User: The target is a cupin domain-containing protein from a Deltaproteobacteria bacterium.

Target sequence: MIVRNLNDPEVIRTSYIAHGGALARMVMTSSFLQGMEFLAYAILPPGHEIEEHIDPVEEIYFVLKGRGIMRVEDDEREVRERDAIWIPAGSAHSLRNHTQEKMEILVIAAYPRRR

Starting binder sequence: MDRDKKKQTAGYSKKELKKLYREFARMLGEEGRLLALAVLANPEKQTEEALEAAKEVLKEEFGIKIQ

Model: Every structure and binding effect described here is a computed prediction, not a measurement.

User: What happens with binder Arg3 to Phe, Tyr21 to Phe, Phe24 to Tyr and Asn42 to Lys? On the target, Arg3 touches Met26, Tyr21 touches Ile17, Phe24 lies against Ile17, Gly21, Ala22, Leu23, Pro45 and His48, and Asn42 hydrogen-bonds to the Arg13 backbone.

Model: Together they are predicted to impair binding. No reliable bound structure emerges, so contacts cannot explain the loss, and the starting design remains the running best.

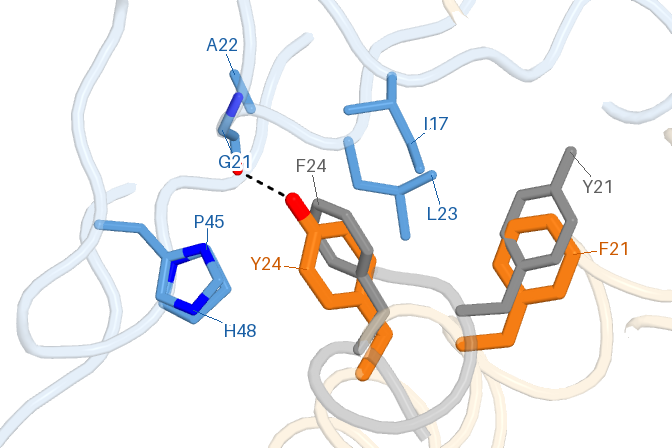
Binder Phe24 to Tyr and Tyr21 to Phe near target Ile17, Leu23, Pro45 and His48, with old side chains gray, new ones orange and target residues blue. Throughout, dashed lines are the polar contacts of just the one model drawn; a bond that most other predictions lack is treated as absent in the text.

User: And binder Met1 to Phe? This terminal residue contacts target Tyr16, Ala18, Ala24 and Val107, while its backbone hydrogen-bonds to target His53, Asp55 and Glu59.

Model: This is predicted to improve binding greatly and becomes the running best. Phe1 keeps the backbone bonds, gives up target Tyr16 and adds His19, Phe38, Ala42 and Tyr61. In this design, the ring probably fills the largely hydrophobic pocket more completely.

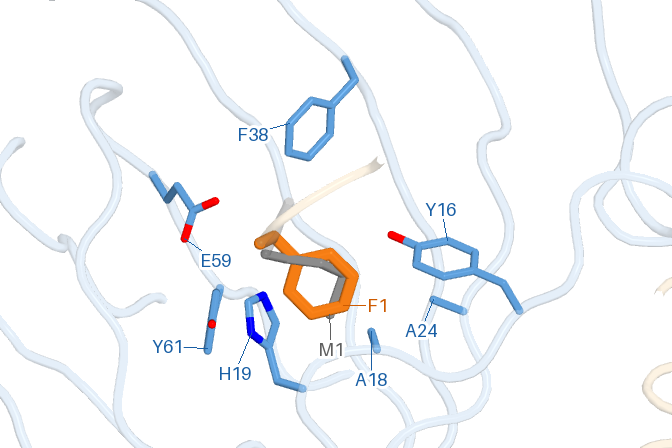
Binder Met1 to Phe among target His19, Ala24, Phe38, Glu59 and Tyr61.

User: What about binder Met27 to Gly, in helix 2, where methionine rests on target Pro45?

Model: The mutation is predicted to impair binding and is dropped. Gly27 makes no lasting contact, although binder Leu28 picks up target Leu23 and binder Leu35 picks up Ile17. Lost packing or glycine's poor helix propensity may matter in this background.

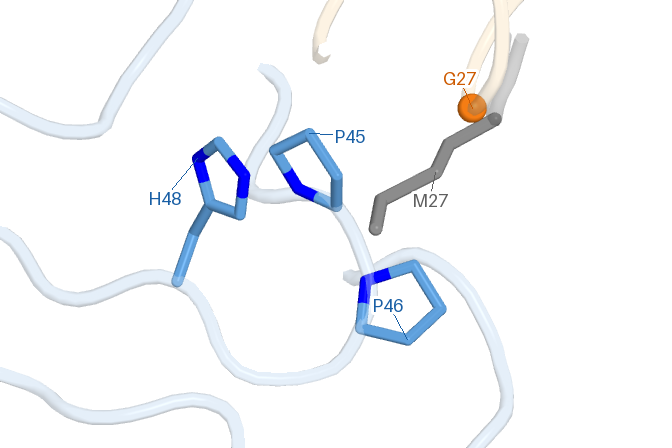
Binder Met27 to Gly beside target Pro45, Pro46 and His48.

User: And binder Arg3 to Phe alone? In the running best, this loop arginine touches target Met26 and Phe38, and holds Glu37 through a salt bridge and a hydrogen bond to its backbone.

Model: Predicted binding is about unchanged, so Arg3 stays. Phe3 contacts target Thr14, Tyr16 and Met26, with a backbone hydrogen bond to Tyr16. The new packing may simply offset the lost polar contacts.

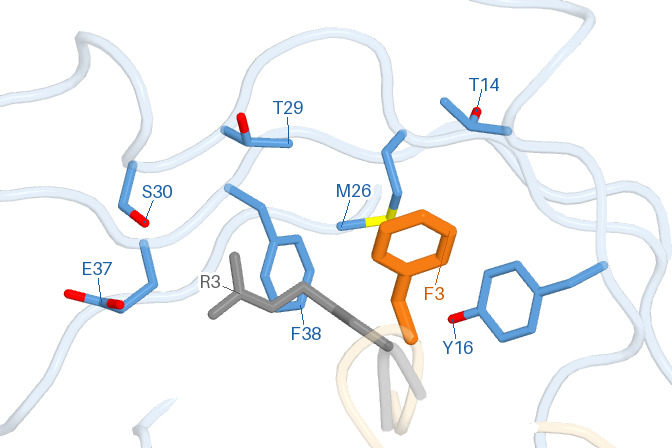
Binder Arg3 to Phe near target Thr14, Tyr16, Met26 and Glu37.

User: How about binder Phe1 to His with Leu20 to Ile? Phe1 occupies the pocket, and Leu20, in helix 2, touches target Ile17.

Model: The pair is predicted to impair binding severely and is discarded. Ile20 still touches target Ile17, but His1 contacts only Phe38 and Val57, without the backbone bonds. A polar ring may suit the pocket poorly, though neither mutation is isolated.

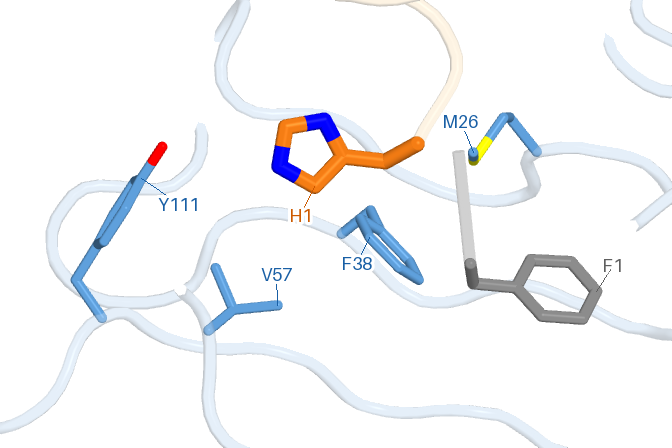
Binder Phe1 to His near target Phe38 and Val57, with the old binder laid onto the new pose.

User: Suppose binder Phe1 to Trp comes with Phe24 to His? The old rings occupy the pocket and the target patch from Ile17 to Pro45.

Model: This variant is predicted to impair binding sharply and is not kept. Trp1 adds target Ile50 and hydrogen-bonds to His19 and Tyr61, but loses the bonds to His53, Asp55 and Glu59. His24 packs against only target Ile17 and Pro45, and hydrogen-bonds to the Gly21 backbone. A displaced terminus, thinner hydrophobic packing or both could be responsible.

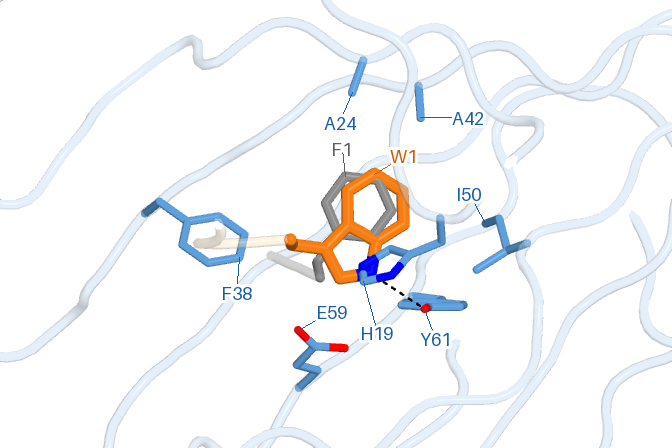
Binder Phe1 to Trp among target His19, Phe38, Ile50, Glu59 and Tyr61.

User: What of binder Met27 to Tyr and Leu35 to His? Met27 touches target Pro45, while Leu35, in helix 3, covers target Ser15, Tyr16 and Leu23.

Model: They are predicted to impair binding substantially, so both are left behind. His35 has the same neighbours, and Tyr27 adds target Pro46. The contacts do not explain the loss, though burying a polar histidine against target Leu23 could be costly.

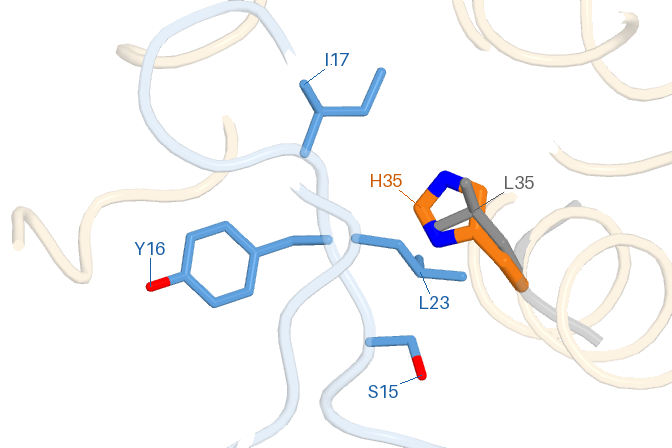
Binder Leu35 to His beside target Ser15, Tyr16, Ile17 and Leu23.

User: And binder Phe1 to Met, Gln8 to Met, Glu23 to Asn and Asn42 to Gln? Phe1 fills the pocket, and Gln8 touches target Tyr16 and Ala18 and bonds to the His19 backbone. Glu23 hydrogen-bonds to target His48, and Asn42 to the Arg13 backbone.

Model: The set is predicted to impair binding heavily and is dropped. Met1 packs less widely and keeps only its bond to target Glu59, Met8 touches just Tyr16, and Asn23 merely grazes His48. Gln42 preserves its bond. The lost hydrogen bonds may add up, but no single mutation can be blamed.

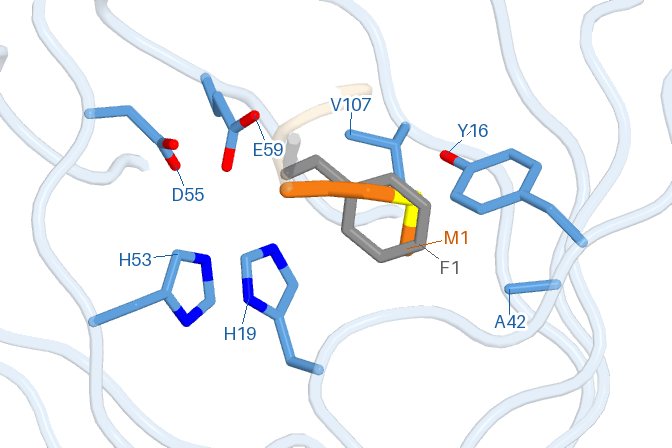
Binder Phe1 to Met near target Tyr16, His53, Asp55, Glu59 and Val107.

User: What about binder Asp2 to Ser, Glu23 to Ser, Glu31 to Asp and Leu34 to Asp? On the target, Asp2's backbone bonds to Tyr16 and His19, Glu23 bonds to His48, Glu31 forms a salt bridge with Arg25 and touches Ile43, and Leu34 touches Ile12.

Model: These are predicted to improve binding markedly, and all four enter the running best. Each keeps its partners, and binder Leu28 gains target Leu23, as it also does in poorer variants, so the contacts leave the gain unexplained. Removing Asp2's charge near target Asp55 might help, but that is not tested alone.

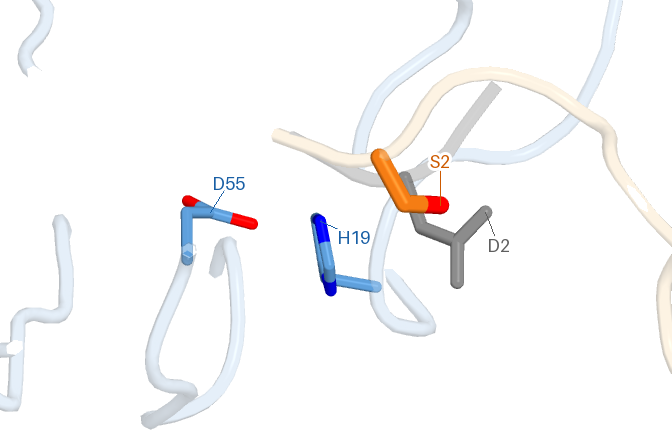
Binder Asp2 to Ser beside target His19 and Asp55.

User: What does binder Met27 to Gly do in this background? Met27 still rests on target Pro45.

Model: This time predicted binding hardly changes, and Met27 stays. Gly27 only brushes target Pro45, while binder Leu35 gains Ile17. The methionine's contribution apparently depends on the surrounding sequence.

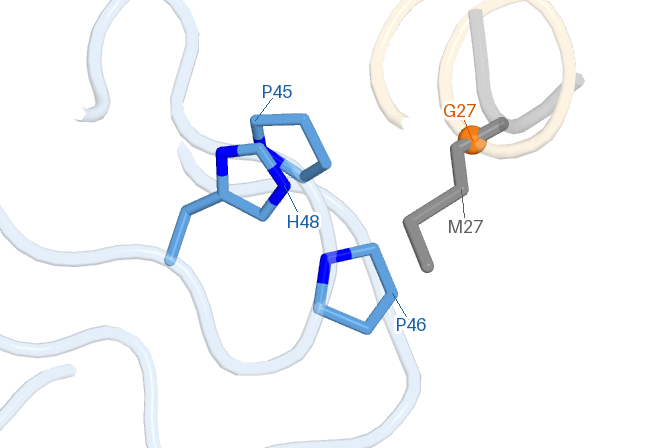
Binder Met27 to Gly near target Pro45, Pro46 and His48.

User: And binder Arg3 to Phe with Lys5 to Met? Arg3 now touches target Met26 and Phe38, hydrogen-bonds to Ser30 and pairs with Glu37. Lys5, in helix 1, has no stable contact.

Model: The pair is predicted to improve binding and joins the running best. Both new side chains lie against target Thr14 and Tyr16, and Phe3 also touches Met26, plausibly forming a small hydrophobic cluster. Phe3 alone is neutral in an earlier background, which hints at a role for Met5 without isolating it.

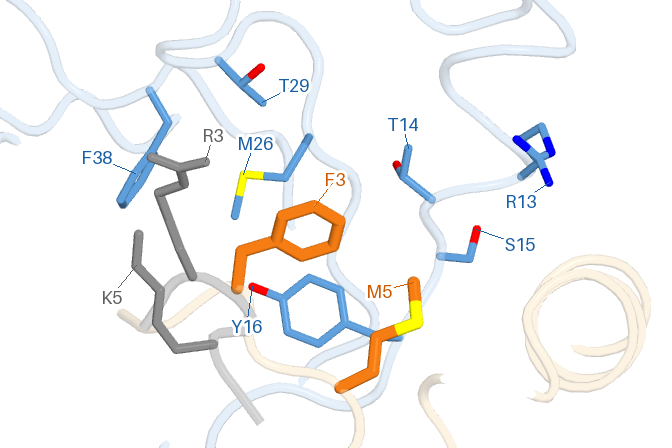
Binder Arg3 to Phe and Lys5 to Met beside target Thr14, Tyr16 and Met26.

User: How about binder Phe1 to Met with Leu28 to Met? Phe1's pocket contacts now include target Ile50, and Leu28, in helix 2, touches target Leu23, Ile43, Pro45 and Lys102.

Model: This combination is predicted to impair binding and is not retained. Met1 keeps the backbone bonds but packs against only target Ala18, His19 and Val107. Met28 loses target Leu23, and binder Phe24 loses Gly21. Looser packing at either site could account for it.

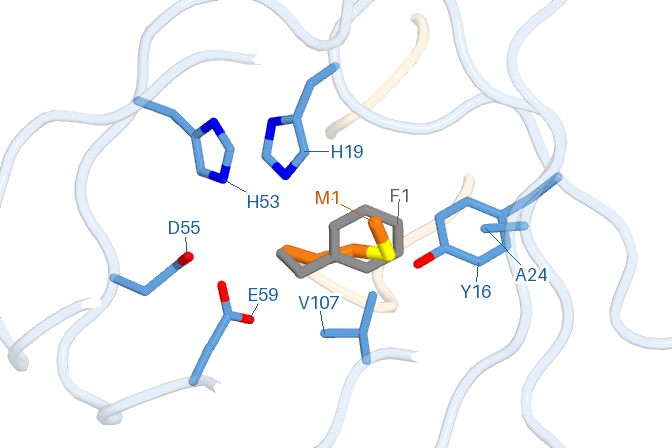
Binder Phe1 to Met near target His19, His53, Asp55, Glu59 and Val107.

User: What about binder Phe24 to Tyr and Leu35 to Lys? Both old residues touch target Leu23, with Phe24 also covering Ile17 and Pro45, and Leu35 covering Ser15 and Tyr16.

Model: The variant is predicted to impair binding drastically and is discarded. It yields no dependable pose, so I can only suspect that a hydroxyl or a charge is unwelcome on this hydrophobic surface.

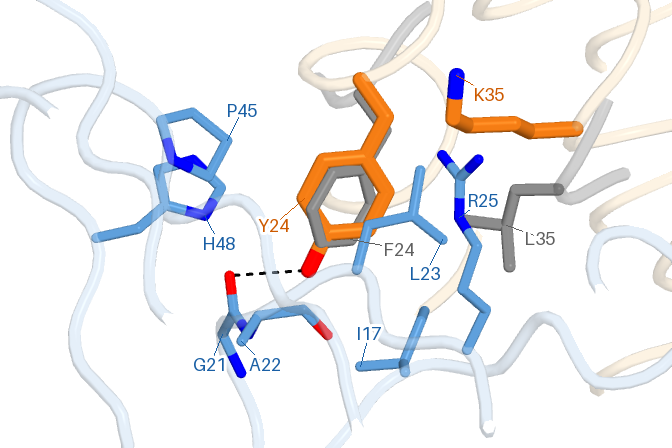
Binder Phe24 to Tyr and Leu35 to Lys, with target Ile17, Leu23, Arg25 and Pro45.

User: And binder Tyr12 to Phe? This loop tyrosine just grazes target Gly20 and Glu51.

Model: Binding is predicted to stay much the same, so Tyr12 remains. Phe12 only skims target Gly20, suggesting that the hydroxyl contributes little at this edge.

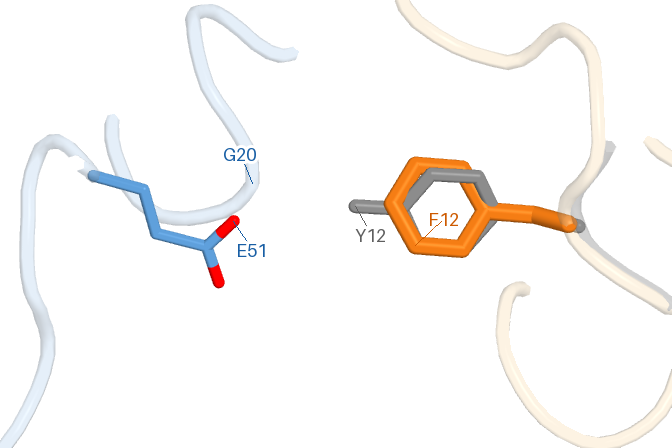
Binder Tyr12 to Phe near target Gly20 and Glu51.

User: What happens with binder Asp34 to Tyr, in helix 3, where aspartate touches target Ile12?

Model: It is predicted to impair binding, and Asp34 stays. Tyr34 also touches target Ile12, so contacts give no clear reason. A small acidic residue may be preferable near target Arg25.

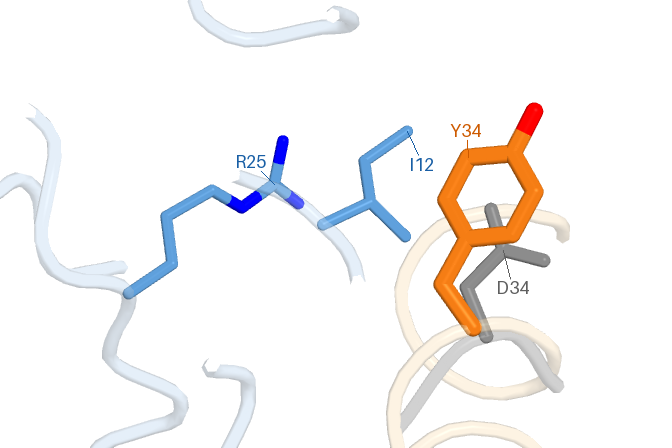
Binder Asp34 to Tyr beside target Ile12 and Arg25.

User: And binder Gln8 to Arg, in helix 1? Gln8 lies against target Tyr16, Ala18 and His19 and hydrogen-bonds to the His19 backbone.

Model: Arginine is predicted to impair binding and is not adopted. It loses those contacts and only brushes target Ile17. Glutamine's length and amide probably suit this site, since Met8 also lacks the bond.

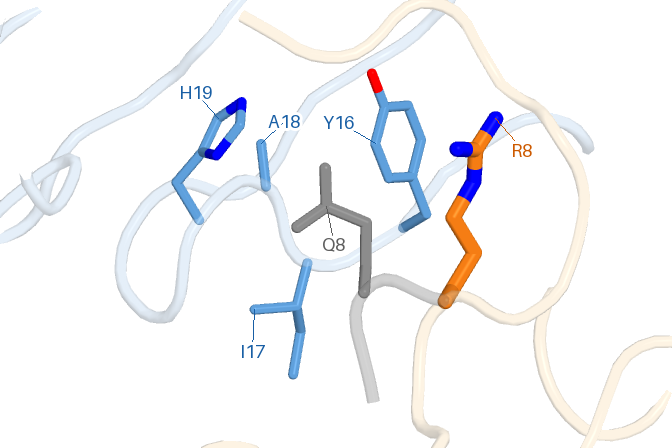
Binder Gln8 to Arg near target Tyr16, Ile17, Ala18 and His19.

User: What of binder Phe24 to Lys and Leu28 to Phe? Both old residues touch target Leu23 and Pro45, with Phe24 also reaching Ile17 and Leu28 reaching Ile43.

Model: Together they are predicted to impair binding severely, and neither is kept. No trustworthy pose is found. A buried charge or an oversized ring could each disrupt this patch.

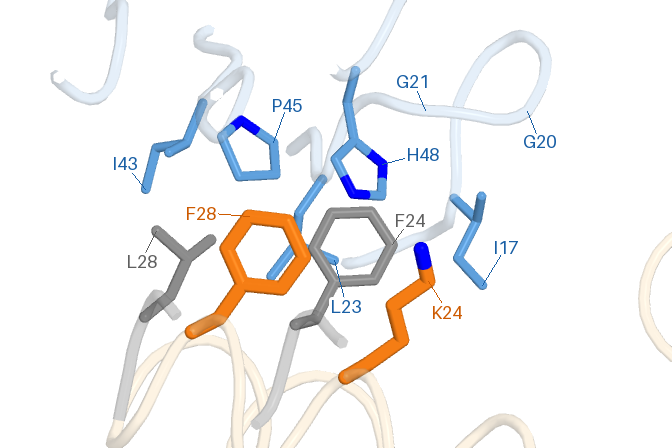
Binder Phe24 to Lys and Leu28 to Phe among target Ile17, Leu23, Ile43 and Pro45.

User: And binder Phe1 to Met alone? Phe1 lines the pocket and bonds through its backbone to target His53, Asp55 and Glu59.

Model: Predicted binding is essentially unchanged, and Phe1 stays. Met1 packs against only target Ala18 and His19 and keeps the bonds to Asp55 and Glu59. The contacts do not explain this tolerance; perhaps the improved interface depends less on the ring. It also suggests that the earlier loss with Met1 and Met28 involves Met28.

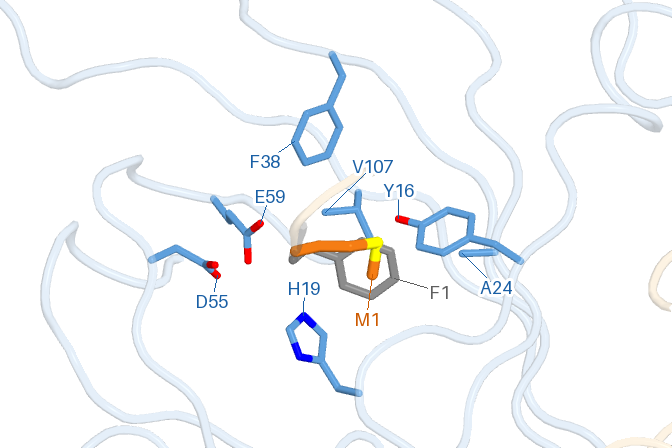
Binder Phe1 to Met among target His19, Phe38, Asp55, Glu59 and Val107.

User: Which design is best overall, and what does this target want?

Model: The best carries Met1 to Phe, Asp2 to Ser, Arg3 to Phe, Lys5 to Met, Glu23 to Ser, Glu31 to Asp and Leu34 to Asp. It is predicted to improve binding greatly over the start, with a confidently modelled interface.

Final sequence: FSFDMKKQTAGYSKKELKKLYRSFARMLGEDGRDLALAVLANPEKQTEEALEAAKEVLKEEFGIKIQ

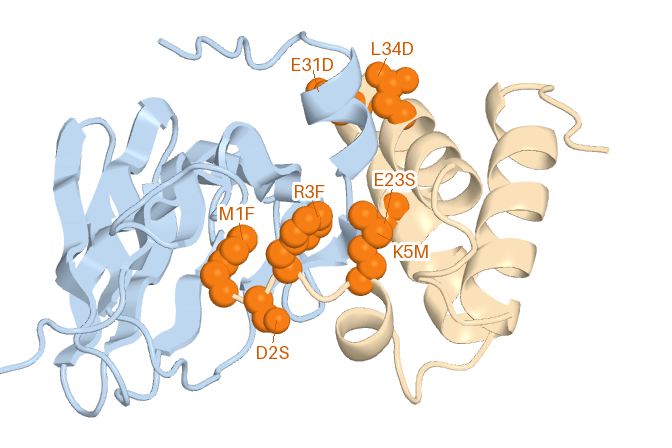
The whole final complex, with the target pale blue, the binder pale orange and side chains that differ from the start as orange spheres.

The predictions favor a binder whose first residue sits in the target's pocket, with its backbone bonded to target His53, Asp55 and Glu59. Phenylalanine suits that position, although methionine does about as well in the final background. They also favor binder Phe3 and Met5 together against target Tyr16, and Gln8 bonded to the target His19 backbone.

Binder Phe24, Leu28 and Leu35 supply hydrophobic cover around target Leu23. Small polar residues are favored as a group: binder Ser2, Ser23 by target His48, Asp31 paired with target Arg25, and Asp34.

The predictions argue against binder Arg8 and Tyr34, and Gly27 is at best neutral. Variants with His or Trp at position 1, or with more polar side chains at 24 or 35, all fare worse, though always alongside other mutations.